User: The target is an ASCH domain-containing protein from Pyramidobacter: MKALSVRQPYAWFIESGEKEVEYRTWKTDYRGDLLICASTNREPGIVEEFGVEGMKQCPAGVAVCVATLADIQPTEGIWGWILKNPRPVEYFPVKGKLHLFEVDDGLIRFSERRCKTPTELEQEPEFD

The starting minibinder is: KKVKLTERQKRKLAKGIRDVIEYFESGGRVSKKEFVNGLQAIQYVLLVIARKIAKVYGLSDEEKEELKQGLYNMMVKFIEELAKERAEKEASQ

Predicted structure:
Amino acid sequence: MKALSVRQPYAWFIESGEKEVEYRTWKTDYRGDLLICASTNREPGIVEEFGVEGMKQCPAGVAVCVATLADIQPTEGIWGWILKNPRPVEYFPVKGKLHLFEVDDGLIRFSERRCKTPTELEQEPEFD
Amino acid sequence: KKVKLTERQKRKLAKGIRDVIEYFESGGRVSKKEFVNGLQAIQYVLLVIARKIAKVYGLSDEEKEELKQGLYNMMVKFIEELAKERAEKEASQ
Repeated sequence: MKALSVRQPYAWFIESGEKEVEYRTWKTDYRGDLLICASTNREPGIVEEFGVEGMKQCPAGVAVCVATLADIQPTEGIWGWILKNPRPVEYFPVKGKLHLFEVDDGLIRFSERRCKTPTELEQEPEFD
Repeated sequence: KKVKLTERQKRKLAKGIRDVIEYFESGGRVSKKEFVNGLQAIQYVLLVIARKIAKVYGLSDEEKEELKQGLYNMMVKFIEELAKERAEKEASQ
């Protein structure tokens, strides 16, 4: 399966369905399923934003979900990748590469895991 | 009732907006990669805003999705206006 490396928490945002557009400096003619692989580097501040439970949703260096690349739309010299129908997979180690790379389909097992979402895990809003 | 961003979120948004503006204005000081990173930072904070508004006002899932789409469209329009302004400036040189 074609795979794409995505930094956490953005891979979790894709898995949850909250992030539908992934921006890249490059495009592809490929359309269809992509294995979303969390890169080894995370954005800072996940625990501050989503707590320890949010960090548990943000494993690094593993495949996390399959999403359908439905379209790529140009946006002023960069490309918005439109991702649909995210489906969690059982975590397995993946060493990411630049651009699209191949992962053996035999390693991919769809999970019954229900993703705790960013909406569920962020703190209550402040009231003045 | 208020929607309040943390200092980290404010800095992330401000840096994202600065990088996007400078991509169109600096003549190459900001790379396409920095532009993408800036746009992803803006998108991140727009999702935070949508979640906070949805919680404060008790929005349905459908209303939340409409809000997310509206914020995304505003971000796209912002970028389009920057590109248009650059094109007009270059045409008047």

All structures and binding effects here are computed, not measured.

The first mutant is N37D/Q40N/I53T. Binder Gln40 rests on target Tyr23, while Asn37 and Ile53 have no lasting target contact. What happens?

Model: It is predicted to impair binding, so the starting design stays the parent. Binder Asn40 hydrogen-bonds to target Lys19 and the Tyr23 backbone, and the other swaps remain off the interface. These contacts don't explain the decline.

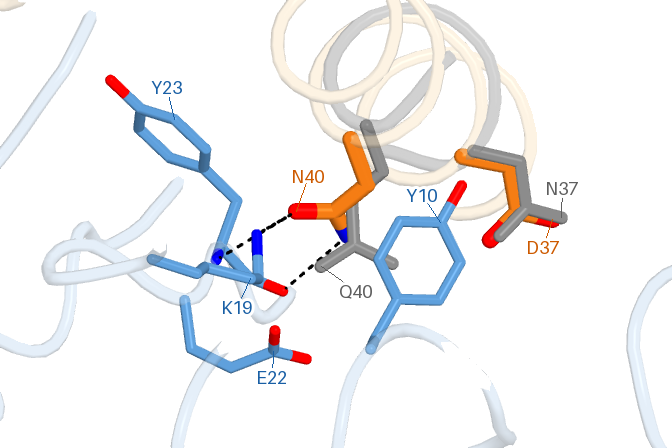
Q40N and N37D are shown with target Tyr10, Lys19 and Tyr23, with old side chains gray, new ones orange and target residues blue. Throughout, dashed lines are the polar contacts of just the one model drawn; a bond that most other predictions lack is treated as absent in the text.

User: What about V36A/Q40N/I79V? Binder Val36 touches target Tyr23, Arg24, Thr25 and Ile78, Gln40 touches Tyr23, and Ile79 touches Thr75 and Glu76.

Model: The calculation favors it, and it becomes the parent. Asn40 makes the same hydrogen bonds, Ala36 and Val79 touch less of the target, and binder Tyr23 bonds to target Glu76's backbone. Smaller side chains may let the helices settle better, though no swap is isolated.

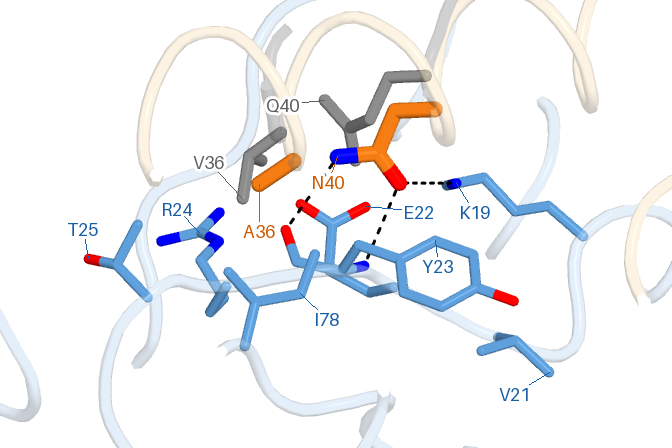
Q40N and V36A appear with target Lys19, Tyr23 and Arg24.

User: And Y23A/A36V/K64L? Binder Tyr23 bonds to target Glu76, Ala36 meets target Tyr23 and Arg24, and Lys64 meets Thr119.

Model: The modelled interaction gets much weaker. Val36 recovers its broader packing, but Ala23 and Leu64 lose hold of the target, which may account for the drop.

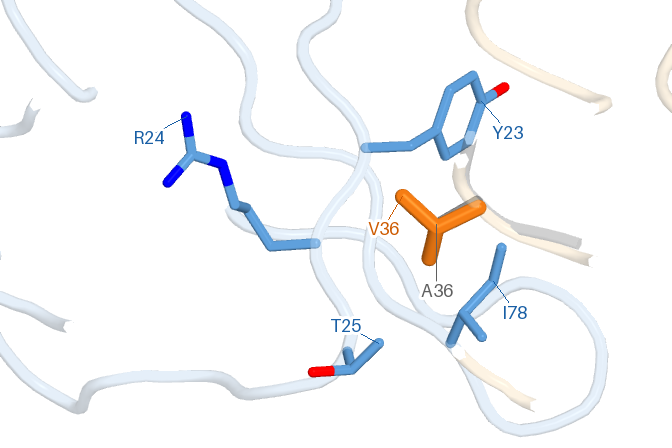
A36V is shown with target Tyr23, Arg24, Thr25 and Ile78.

User: What of Y23A/A36V alone, leaving binder Lys64 against target Thr119?

Model: This is expected to reduce affinity too, though less severely. Val36 again packs broadly and Ala23 loses the hydrogen bond. The comparison suggests that K64L adds its own cost, perhaps because lysine suits this acidic surface.

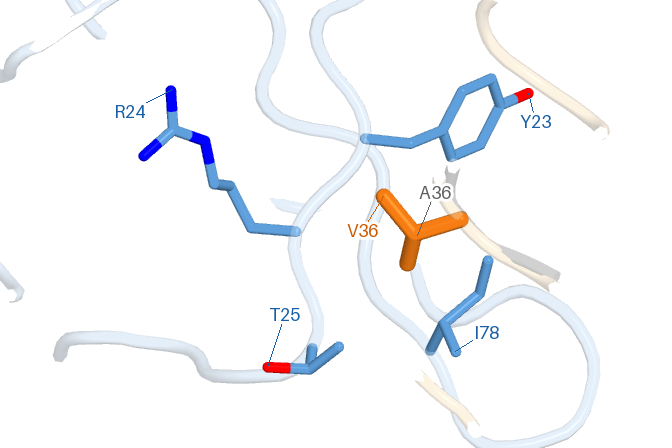
A36V appears beside target Tyr23, Arg24, Thr25 and Ile78.

User: How about K1F/T6K/Q43V? Binder Lys1 touches target Phe127, Thr6 grazes Glu48 and Glu49, and Gln43 hydrogen-bonds to Lys19 and the Val21 backbone.

Model: It is disfavored by the calculation. Phe1 loses contact, Lys6 bonds to target Glu48's backbone, and Val43 leans on target Tyr23. Valine cannot replace glutamine's hydrogen bonds, and Asn40's bond to target Lys19 also goes, a plausible cause.

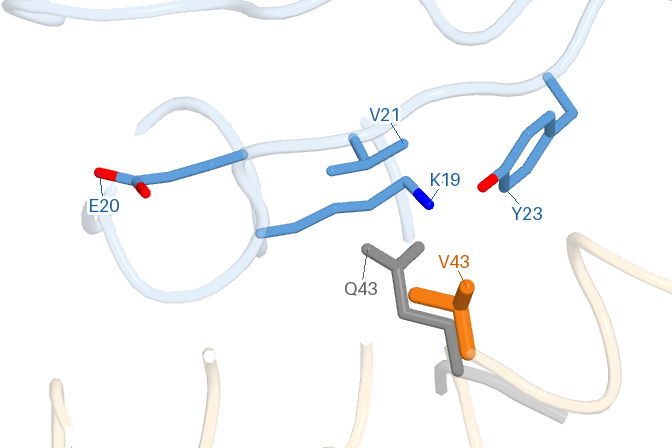
Q43V is shown with target Lys19, Val21 and Tyr23.

User: And V48I/I53T? Binder Val48, in helix 2, only brushes target Phe50, and Ile53 lies off the interface.

Model: This pair is expected to enhance affinity and joins the parent. Ile48 sits against target Phe50, while binder Arg51 shifts from target Glu122 to Phe13 and Glu18. Thr53 makes no lasting contact, so better hydrophobic filling is the likelier reason, but the swaps aren't separated.

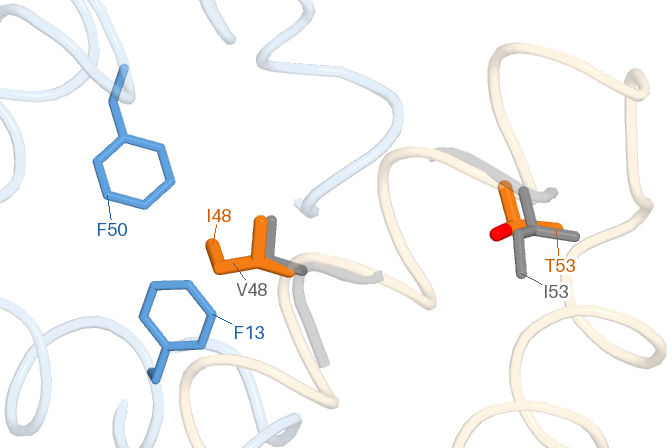
V48I and I53T appear with target Phe13 and Phe50.

User: What does K4R/R8I/F35L do? Binder Lys4 pairs with target Asp128, Arg8 pairs with Glu48 beside Pro44 and Gly45, and Phe35 covers Glu76 and Ile78.

Model: The modelled interaction weakens. Arg4 hardly reaches target Asp128, Ile8 touches Gly45 and Glu48 without a charge, and Leu35 keeps only Ile78. The lost salt bridges probably contribute.

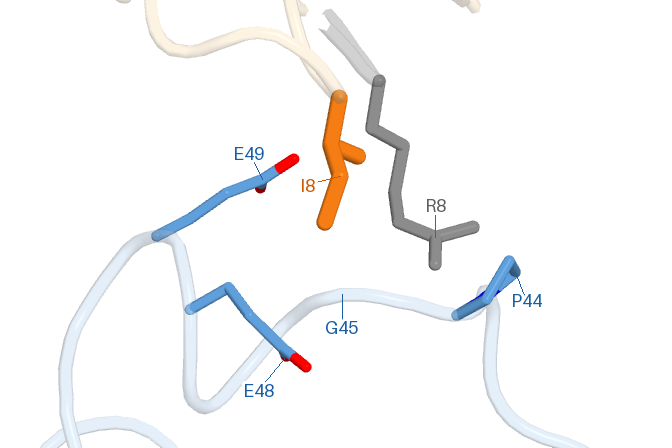
R8I is shown with target Pro44, Gly45 and Glu48.

User: And D61E/A83D, in helix 3? Binder Asp61 has no regular partner, and Ala83 touches target Glu76.

Model: The calculation disfavors it. Glu61 grazes target Thr119, while Asp83 puts a negative charge beside target Glu76, where repulsion is likely.

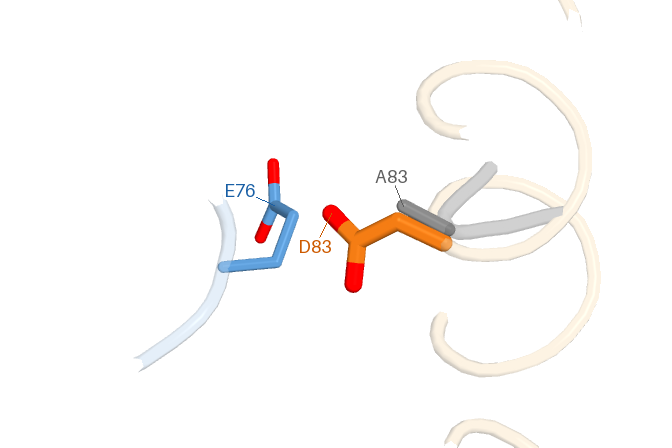
A83D appears beside target Glu76.

User: What about L47E/K52R? Binder Leu47 lies on target Phe13, Glu18 and Lys19, and Lys52 skims Glu124 and Pro125.

Model: It is predicted to impair binding severely. Arg52 gains a salt bridge to target Glu122, but Glu47 gives up leucine's packing and sits near target Glu18. Placing an acid there probably outweighs the gain.

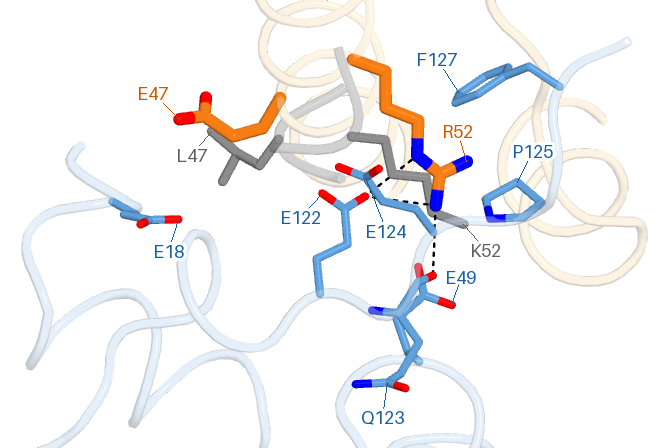
K52R and L47E are shown with target Glu18, Glu122 and Pro125.

User: How does K4P/K68M/A83Q fare? Binder Lys4 pairs with target Asp128, Lys68 bonds to Glu20 and the Glu18 backbone, and Ala83 touches Glu76.

Model: It is expected to reduce affinity. Pro4 loses contact, Met68 merely rests on target Glu18, and Gln83 still touches Glu76. Removing lysines that pair with target acids seems the likely cost.

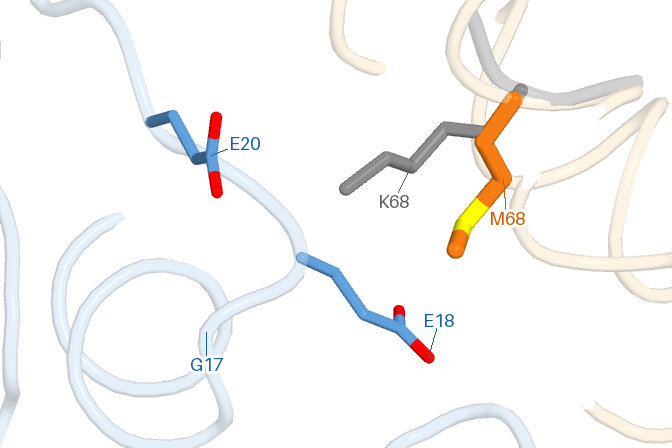
K68M appears with target Gly17, Glu18 and Glu20.

User: And E65V/A83V? Binder Glu65 sits near the like-charged target Glu20, with Ala83 against Glu76.

Model: Predicted binding is about the same, so the parent stays. Val65 leaves the interface and Val83 keeps the Glu76 contact. Any relief from repulsion may be offset by binder Lys68 losing its backbone bond to target Glu18.

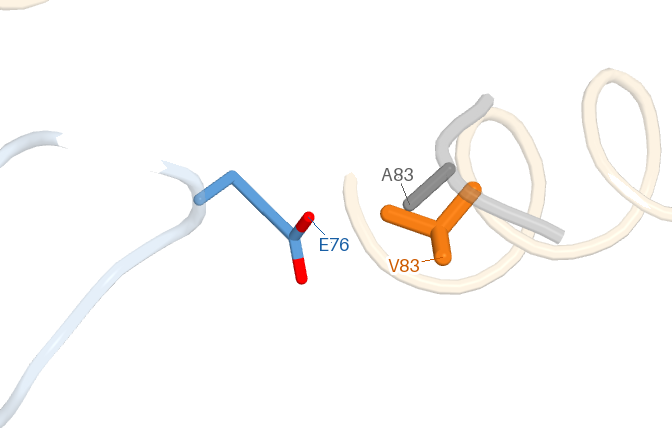
A83V is shown beside target Glu76.

User: What of Q9M/Y72A? Binder Gln9 touches target Glu49, while Tyr72 rests on target Val21 and hydrogen-bonds to target Tyr23.

Model: The calculation has no real preference, and the parent is kept. Met9 scarcely reaches Glu49 and Ala72 loses contact. New interactions, such as binder Arg51 pairing with target Glu49, may compensate.

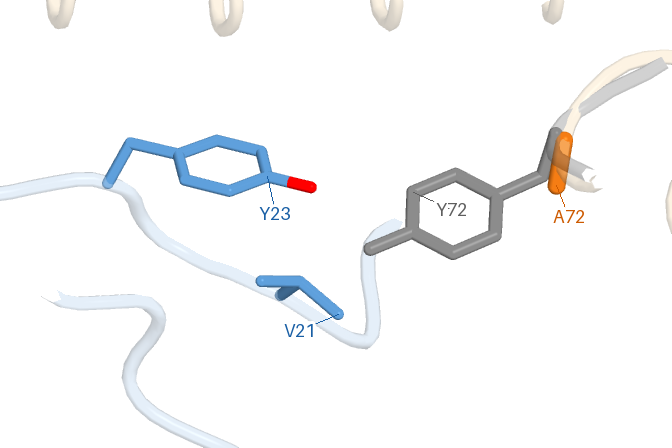
Y72A appears with target Val21 and Tyr23.

User: And K32S/Y72F? Binder Lys32 lies against target Gly77 and Ile78, and Tyr72 meets target Val21 and Tyr23.

Model: Expected affinity hardly changes, leaving the parent in place. Ser32 brushes target Thr25 and Ile78, and Phe72 contacts target Val21 and Tyr23 without the hydrogen bond. That hydroxyl appears dispensable.

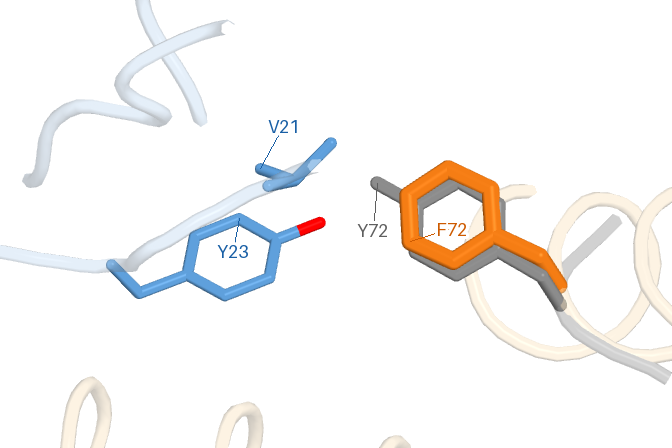
Y72F is shown with target Val21 and Tyr23.

User: How about L39I/I48F/K55N? Binder Leu39 touches target Tyr23, Ile48 touches Phe50, and Lys55 skims Glu122, Glu124 and Glu126.

Model: The modelled interaction gets weaker. Ile39 additionally reaches target Ile78, Phe48 leaves Phe50 for Glu122, and Asn55 loses contact. Phenylalanine may be too bulky for the spot beside Phe50.

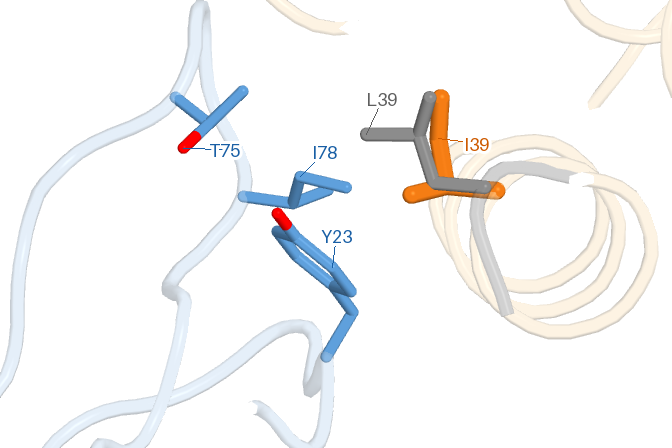
L39I appears with target Tyr23, Thr75 and Ile78.

User: What about K12M/A41V? Binder Lys12 forms a salt bridge with target Glu43, and Ala41 grazes Tyr10.

Model: Binding is predicted to stay roughly level, and neither swap is kept. Both new side chains lightly touch target Tyr10, and Met12 only brushes Glu43. That salt bridge seems to matter little.

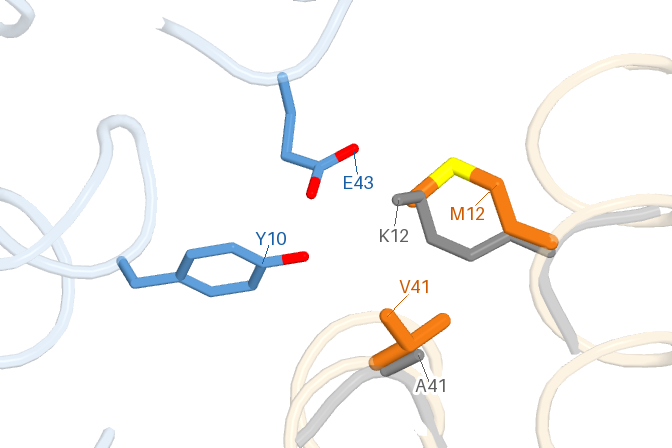
K12M and A41V are shown with target Tyr10 and Glu43.

User: And R8Y/N40E/I48R? Binder Arg8 pairs with target Glu48, Asn40 bonds to target Lys19 and Tyr23, and Ile48 touches Phe50.

Model: The calculation strongly disfavors it. Tyr8 rests on target Glu49, Glu40 pairs with Lys19 but nears Glu22, and Arg48 pairs with Glu122. The new salt bridges apparently cannot replace the lost packing, backbone bond and Glu48 pairing, though the blame can't be apportioned.

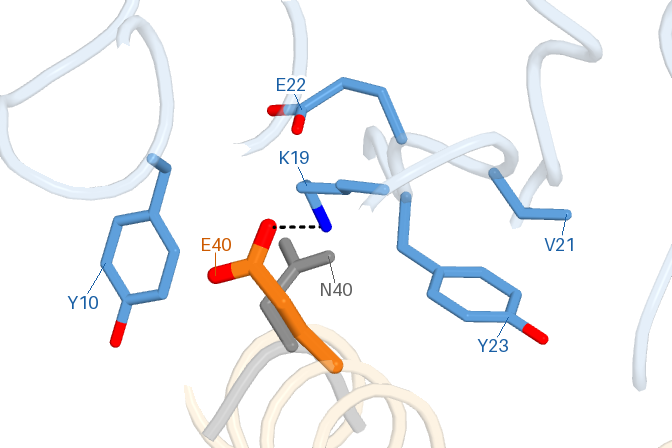
N40E appears with target Lys19, Glu22 and Tyr23.

User: Which design comes out best, and what does this target want?

Model: The best carries V36A/Q40N/V48I/I53T/I79V and is predicted to bind far better than the start: KKVKLTERQKRKLAKGIRDVIEYFESGGRVSKKEFANGLNAIQYVLLIIARKTAKVYGLSDEEKEELKQGLYNMMVKFVEELAKERAEKEASQ

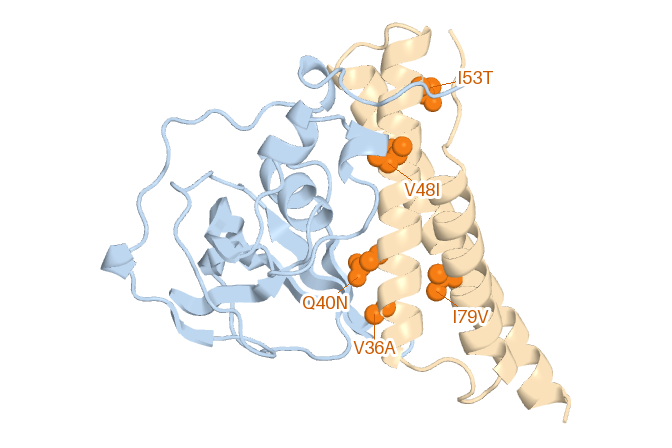
The final complex shows the target in pale blue and the binder in pale orange, with changed side chains as orange spheres.

The predictions favor an interface centered on binder helix 2. Neutral amides at binder 40 and 43 bond to target Lys19 and the backbone of the Val21 to Tyr23 strand. Binder Tyr44, Leu47 and Ile48 cover the hydrophobic patch around target Phe13 and Phe50. Small side chains at binder 36 and 79 are favored together with Asn40, alongside a binder Tyr23 that reaches target Glu76's backbone.

Around this core, the calculation prefers positive charges at binder 4, 8, 64 and 68, facing target acids, while 12, 32, 65 and 72 look tolerant. It disfavors mutants with acids at binder 40, 47 or 83, valine at 43, or phenylalanine or arginine at 48. Because the swaps come in groups, these preferences for individual positions remain inferences.